Designing an antibody Fv against an NlpC/P60 protein

An arginine on a strand marks this site on an NlpC/P60 domain-containing protein from Burkholderiales. Nearby, a helix presents glutamates, a methionine and several small side chains. All structures and binding effects described here are computed, not measured.

Target sequence: MSTAMREQIVAEAMSWLGTPYHHHGRVKGAGVDCAQILLAVYADALQIAPALDVGNYSTQWHLHRSEEVYLAWLAEAGAVQVEQPQPGDMAMWRFGRTFSHSGICVGEGEFVHAYVSLGVVRTRITEAPLEGREVQYWSILK

Starting binder: VH: QVQLVQSGAEVKKPGASVKVSCKAFGYTFTVYQIHWVRQAPGQGLEWVGWIIPYKGYTNYAQKFQGRVTMTRDTSISTAYMELSRLRSDDTAVYYCARLSVRYAALAIWGQGTMVTVSS VL: DIQMTQSPSSVSASVGDRVTIACRASESVGSHLNWYQQRPGKAPQLLIYAASRLASGVPSRFSGSGSGTDFTLTINSLQPEDFATYYCQQDRPGRATFGGGTKLEIK

Binder residues carry HC for the heavy chain or LC for the light chain, and unprefixed residues, such as that arginine, R122, belong to the target. Numbering is sequential along each chain. Each design is made from the parent, the best design so far.

1. Is LC D91N+R92L likely to strengthen binding? Prediction: No, it probably weakens it greatly. In the parent's CDR-L3, LC D91 forms a salt bridge with R122, while LC R92 hydrogen-bonds to the backbones of R122 and A128. The variant cannot be placed reliably on the target. Losing the salt bridge is a plausible cause, but either replacement could contribute. The parent stays.

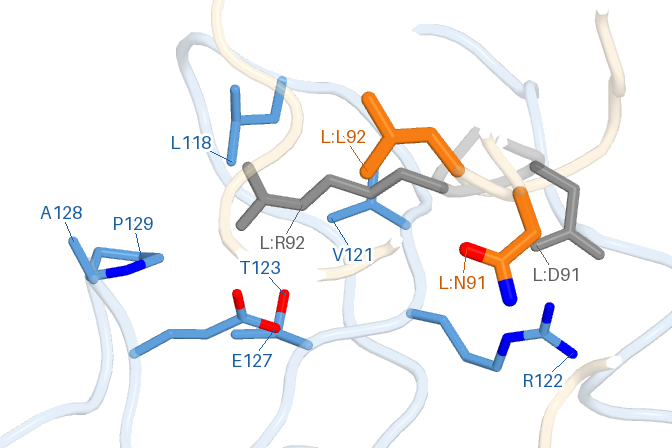
LC D91N+R92L overlaid on the parent's pose near R122 and A128, with old side chains gray, new ones orange and target residues blue. Only one of the repeated predictions is pictured each time, with dashes for its possible hydrogen bonds; the text goes by what most predictions agree on, which may be fewer bonds.

2. How would LC H32L change engagement with the target? Prediction: It weakens engagement sharply. This CDR-L1 histidine rests against E110, R122 and R124, and hydrogen-bonds to E127 and the R122 backbone. The variant's pose is uncertain, but a leucine side chain can make neither bond, which may explain the drop. Histidine is kept.

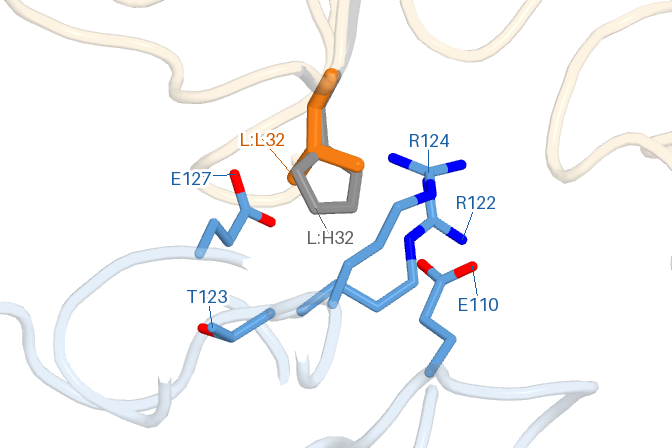
LC H32L overlaid on the parent's pose near E110, R122, R124 and E127.

3. Does LC S31Q compromise binding? Prediction: Yes, it does. The neighboring serine hydrogen-bonds to R124 and, through its backbone, to E127. Glutamine may be too long for that arrangement, though there is no dependable model to confirm it. The parent stands.

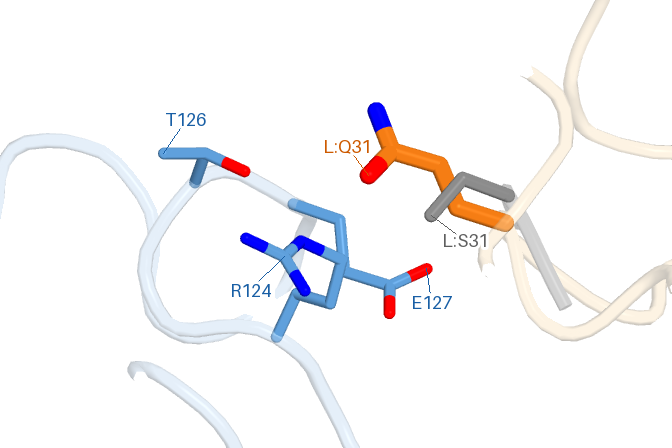
LC S31Q beside R124, T126 and E127.

4. Following HC Y57P, how does the binder compare with the parent? Prediction: It binds far worse. The CDR-H2 tyrosine lies against E12 and S15 on the target helix and hydrogen-bonds to E12. Proline removes the aromatic ring and constrains the backbone, so it may distort the loop, but its placement is unresolved. It is dropped.

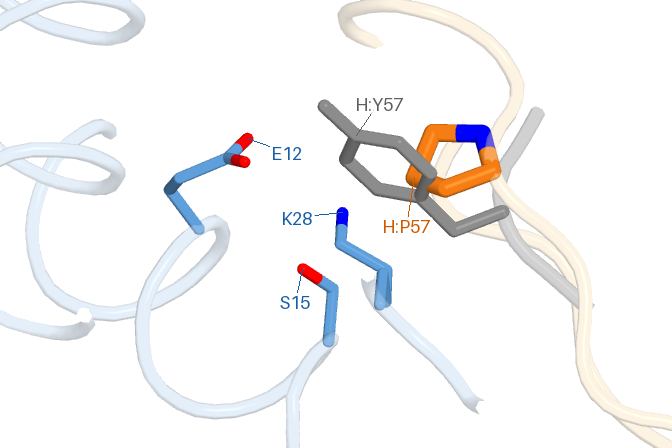
HC Y57P beside E12, S15 and K28.

5. Is HC Y32F+I52L a help, a hindrance or neither? Prediction: A major hindrance. In the parent, HC Y32 in CDR-H1 only grazes E7, while HC I52 in CDR-H2 sits against A11, M14 and S15. Both replacements are conservative, and without a trustworthy pose the contacts do not explain so large a loss. Neither is kept.

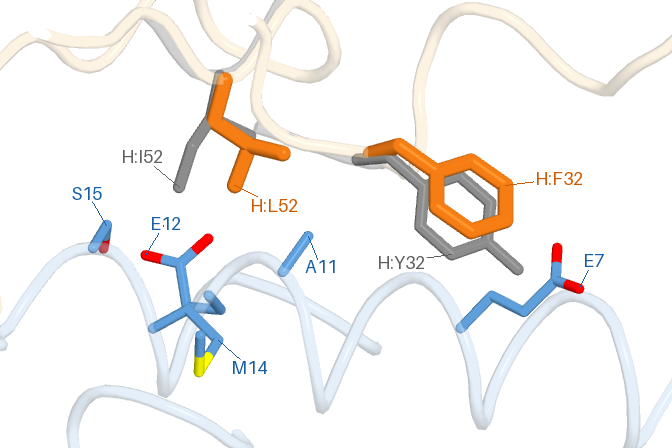
HC Y32F+I52L overlaid on the parent's pose near E7, A11, M14 and S15.

6. Is HC I52L+Y57K likely to strengthen binding? Prediction: No, it probably weakens it greatly. Two CDR-H2 side chains that cover A11, E12, M14 and S15 change together, one in its branching and the other from aromatic to charged. No reliable arrangement emerges. HC I52L also appeared in design 5, but neither design isolates it. The parent stays.

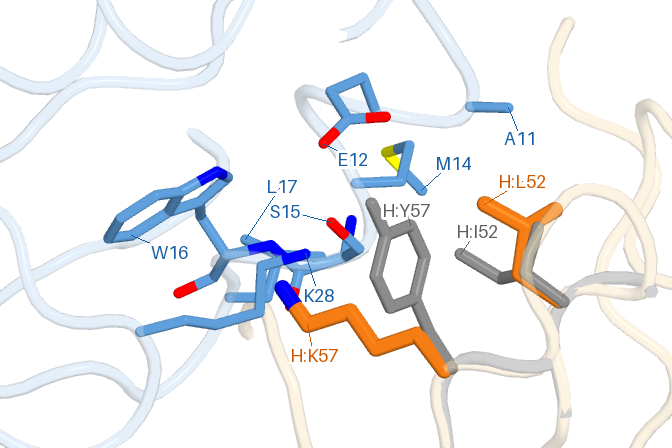
HC I52L+Y57K overlaid on the parent's pose near A11, E12, M14 and S15.

7. How would HC A104F change engagement? Prediction: It strengthens engagement greatly. The CDR-H3 alanine hardly reaches E110, R122 and R124, whereas phenylalanine settles against M14, V106, G107, E110 and R122. The ring appears to fill a partly nonpolar hollow between helix and strands. Elsewhere, HC Y54 gains contact with E12, and LC H32 trades its E110 contact for another hydrogen bond to R122. This becomes the parent.

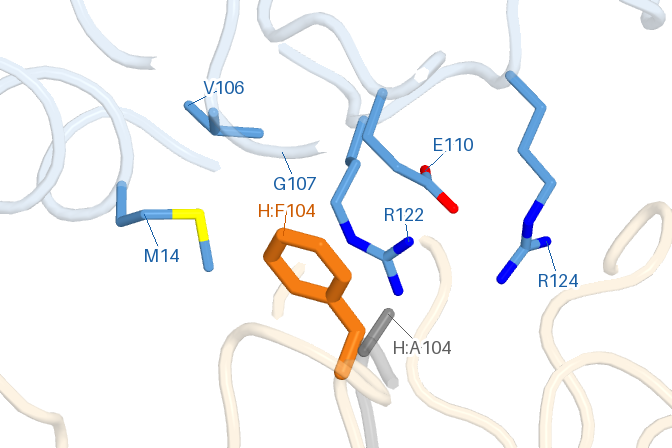
HC A104F among M14, V106, G107, E110 and R122.

8. Does HC F104D compromise binding? Prediction: Yes, severely. Aspartate lacks the broad nonpolar face that meets M14 and V106, and would bring a negative charge near E110. Those costs probably outweigh any attraction to R122, although the variant has no secure pose. Phenylalanine stays.

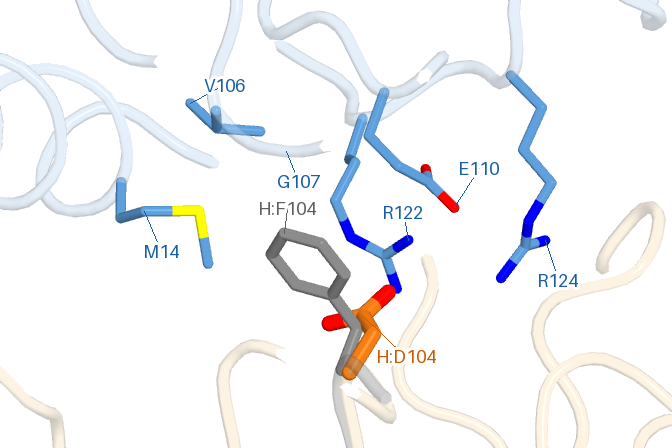
HC F104D overlaid on the parent's pose near M14, V106, E110 and R122.

9. Following HC Q33F+V101Y, how does the binder compare with the parent? Prediction: It binds better. In CDR-H1, glutamine only brushes M14, while phenylalanine covers A11, M14 and S15. In CDR-H3, tyrosine reaches V10, where the parent's valine has no consistent contact. HC I52 gives up M14 and S15, and LC S31 loses its backbone bond to E127. Broader aromatic coverage of the helix may account for the gain, and the pair is carried forward together.

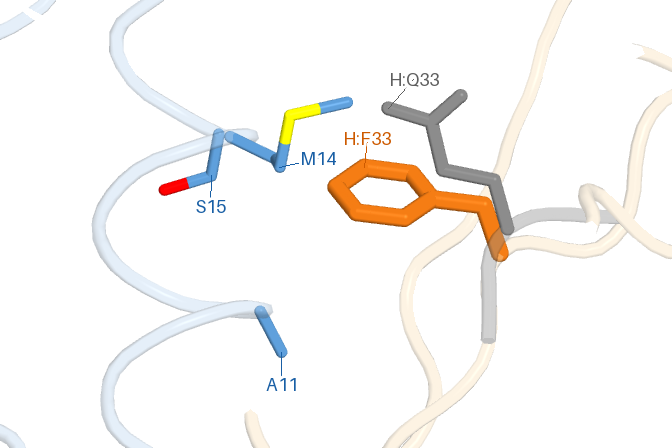
HC Q33F beside A11, M14 and S15.

10. Is HC Y54I+Y57H a help, a hindrance or neither? Prediction: Neither, really. Both CDR-H2 tyrosines hydrogen-bond to E12 in the parent. Isoleucine instead meets Q8, and histidine leaves E12 and S15 for K28. The new contacts may compensate, or the lost bonds may be worth little. The parent is retained.

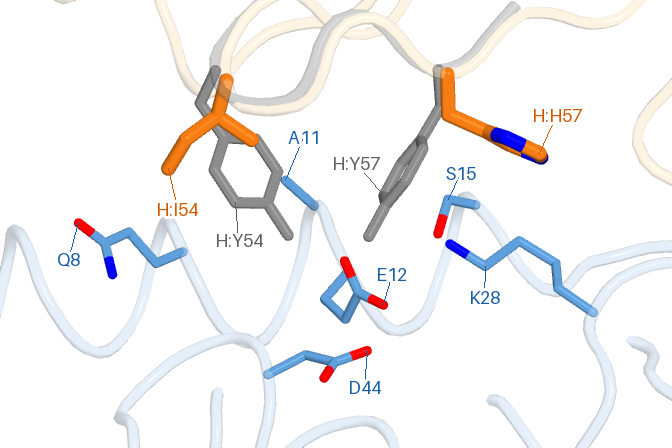
HC Y54I+Y57H near Q8, E12, S15 and K28.

11. Is HC F33Y+Y57F likely to strengthen binding? Prediction: No, it is probably neutral. HC Y33 stays against A11 and M14 and adds hydrogen bonds to the backbones of A11 and S15. HC F57, lacking a hydroxyl, loses the E12 bond and only skims the surface. A gain and a loss may cancel, and the parent stays.

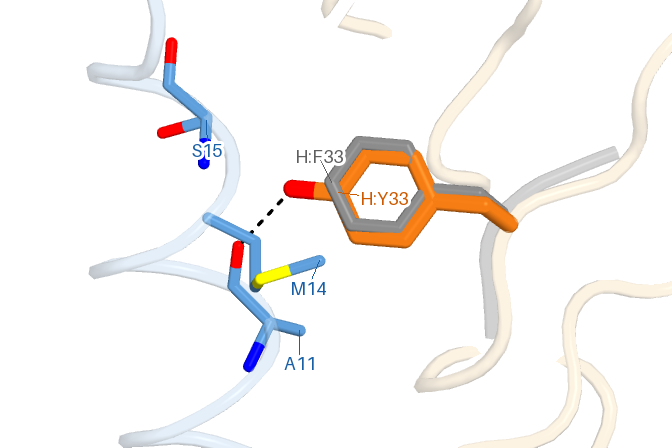
HC F33Y beside A11, M14 and S15.

12. How would HC Y101W change engagement? Prediction: It weakens engagement. Tryptophan keeps tyrosine's contact with V10 and adds A11 and M14, so the contacts alone do not explain the loss. The larger ring may fit awkwardly on a patch that HC F33 already covers. Tyrosine is kept.

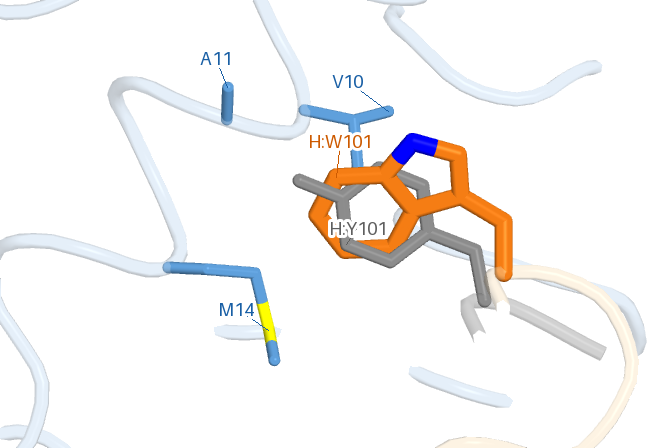
HC Y101W beside V10, A11 and M14.

13. Does LC H32N+P93Y compromise binding? Prediction: No, it strengthens it. Asparagine keeps the hydrogen bond to the R122 backbone while giving up histidine's other contacts with that residue. In CDR-L3, proline scarcely meets L17 and G18, whereas tyrosine lies on G18 and V121. LC R92 now also touches V121. Glycine leaves room for a ring to approach, which may help, but neither replacement is tested alone. This becomes the parent.

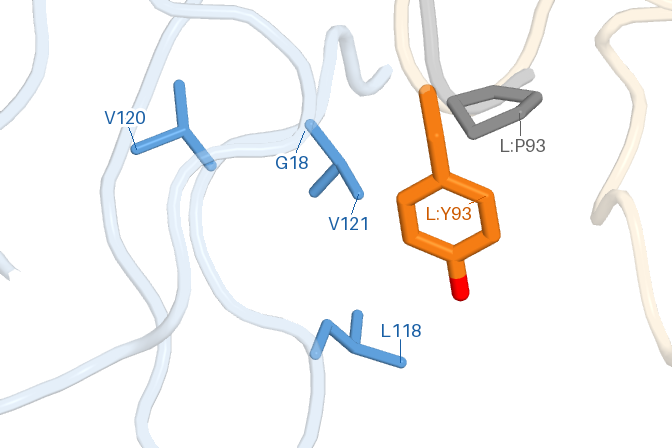
LC P93Y near G18, L118, V120 and V121.

14. Following HC I52L+Y54S, how does the binder compare with the parent? Prediction: It binds better. Leucine touches A11 just as isoleucine does, while serine gives up tyrosine's A11 contact and E12 bond without finding a lasting partner. The contacts offer no clear reason for the gain. Set beside designs 5 and 6, this shows that HC I52L can be accommodated in different surroundings. Both replacements are carried forward.

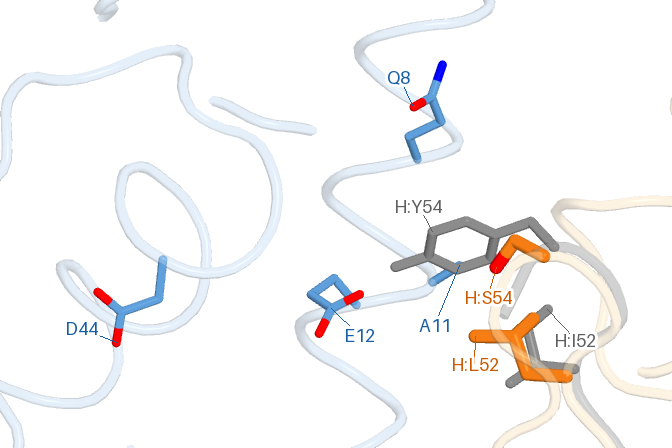
HC I52L+Y54S near Q8, A11, E12 and D44.

15. Is HC Y32H+Y57K a help, a hindrance or neither? Prediction: A hindrance. HC Y32 now rests on E7 and hydrogen-bonds to it, but histidine barely reaches it. Lysine abandons E12 and S15 and just grazes the like-charged K28. HC F33 also loses A11, and HC K55 loses its bond to the A45 backbone. The hold on the helix seems to loosen, and the parent stays.

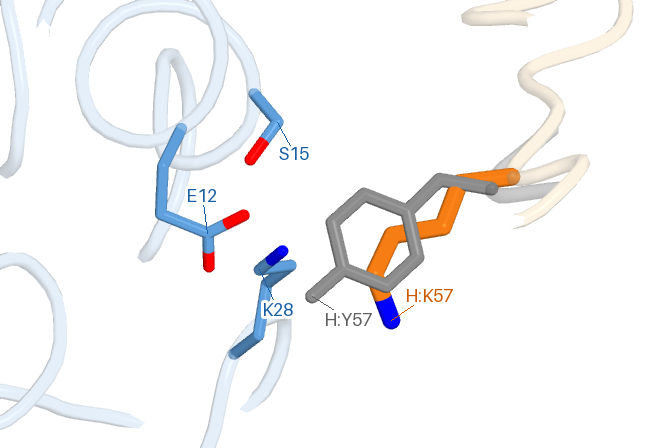
HC Y57K beside E12, S15 and K28.

16. Is HC S54Y + LC N32L likely to strengthen binding? Prediction: No, it probably weakens it. The restored tyrosine makes only glancing contacts. Leucine lies against R122 and R124 but loses the bond to the R122 backbone, and the LC D91 salt bridge disappears too. HC K55 swaps its A45 bond for a salt bridge with D44, and LC S31 regains its backbone bond to E127. Design 2 makes leucine the likelier cause. Neither replacement is kept.

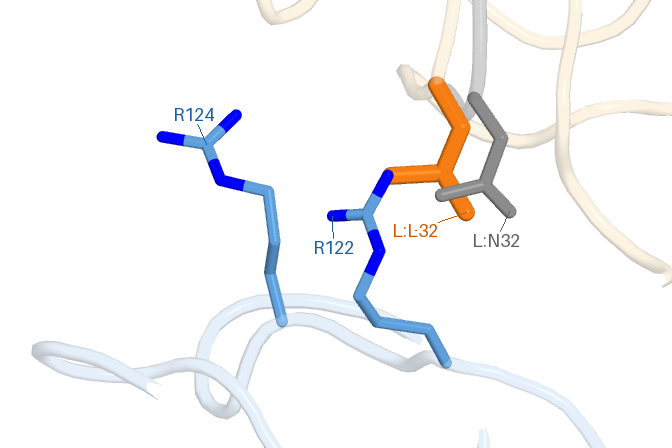
LC N32L beside R122 and R124.

17. How would HC F104Q change engagement? Prediction: It weakens engagement. Glutamine still meets M14 and R122 and hydrogen-bonds to the V106 backbone, but loses the ring's packing against V106, G107 and E110. LC R92 loses V121, while LC S31 gains a backbone bond to E127. The new bonds apparently cannot replace the aromatic surface, and the parent stands.

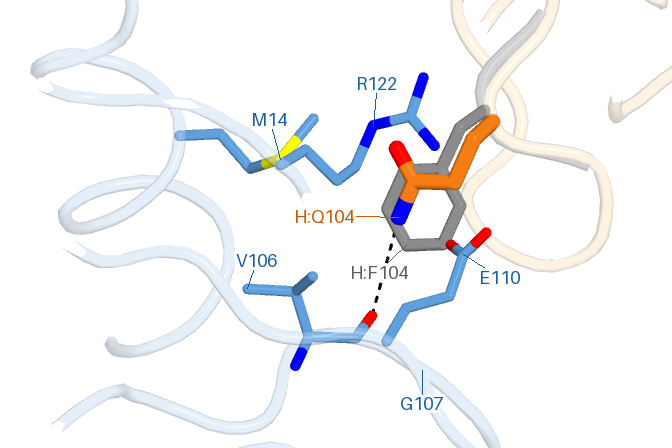
HC F104Q among M14, V106, G107, E110 and R122.

The best overall is design 14, predicted to bind far better than the start, with a confidently modelled interface. It carries HC Q33F+I52L+Y54S+V101Y+A104F and LC H32N+P93Y.

Final binder: VH: QVQLVQSGAEVKKPGASVKVSCKAFGYTFTVYFIHWVRQAPGQGLEWVGWILPSKGYTNYAQKFQGRVTMTRDTSISTAYMELSRLRSDDTAVYYCARLSYRYFALAIWGQGTMVTVSS VL: DIQMTQSPSSVSASVGDRVTIACRASESVGSNLNWYQQRPGKAPQLLIYAASRLASGVPSRFSGSGSGTDFTLTINSLQPEDFATYYCQQDRYGRATFGGGTKLEIK

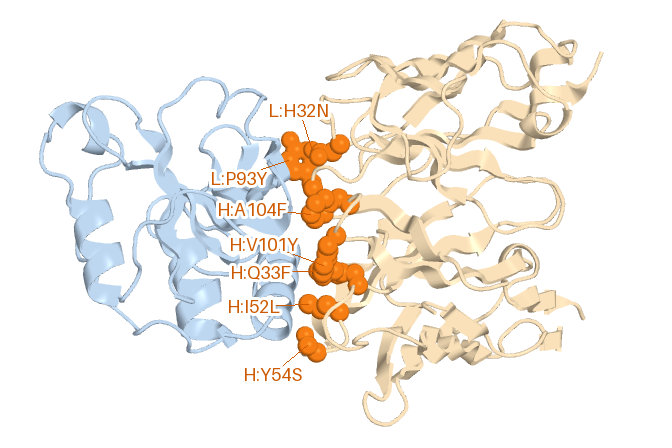
The final complex, with the target pale blue, the binder pale orange and side chains that differ from the start as orange spheres.

What does this target want from a binder? The predictions most clearly favor phenylalanine at HC 104, between M14, V106 and R122, over a small, polar or acidic side chain. Along the helix they favor aromatic rings at HC 32, 33, 57 and 101, with tyrosine preferred to tryptophan at HC 101. Leucine at HC 52 and a small serine at HC 54 are favored as a pair. HC 57 tolerates histidine or phenylalanine in the combinations tried, but designs with proline or lysine there fare worse.

Around R122, the predictions favor polar partners: aspartate at LC 91 for the salt bridge, asparagine or histidine at LC 32 to bond with the target backbone, and a short serine at LC 31 near E127. Tyrosine at LC 93, favored together with LC N32, joins LC R92 against V121. Avoid leucine at LC 32, glutamine at LC 31, and removing the charges of LC D91 and LC R92 together.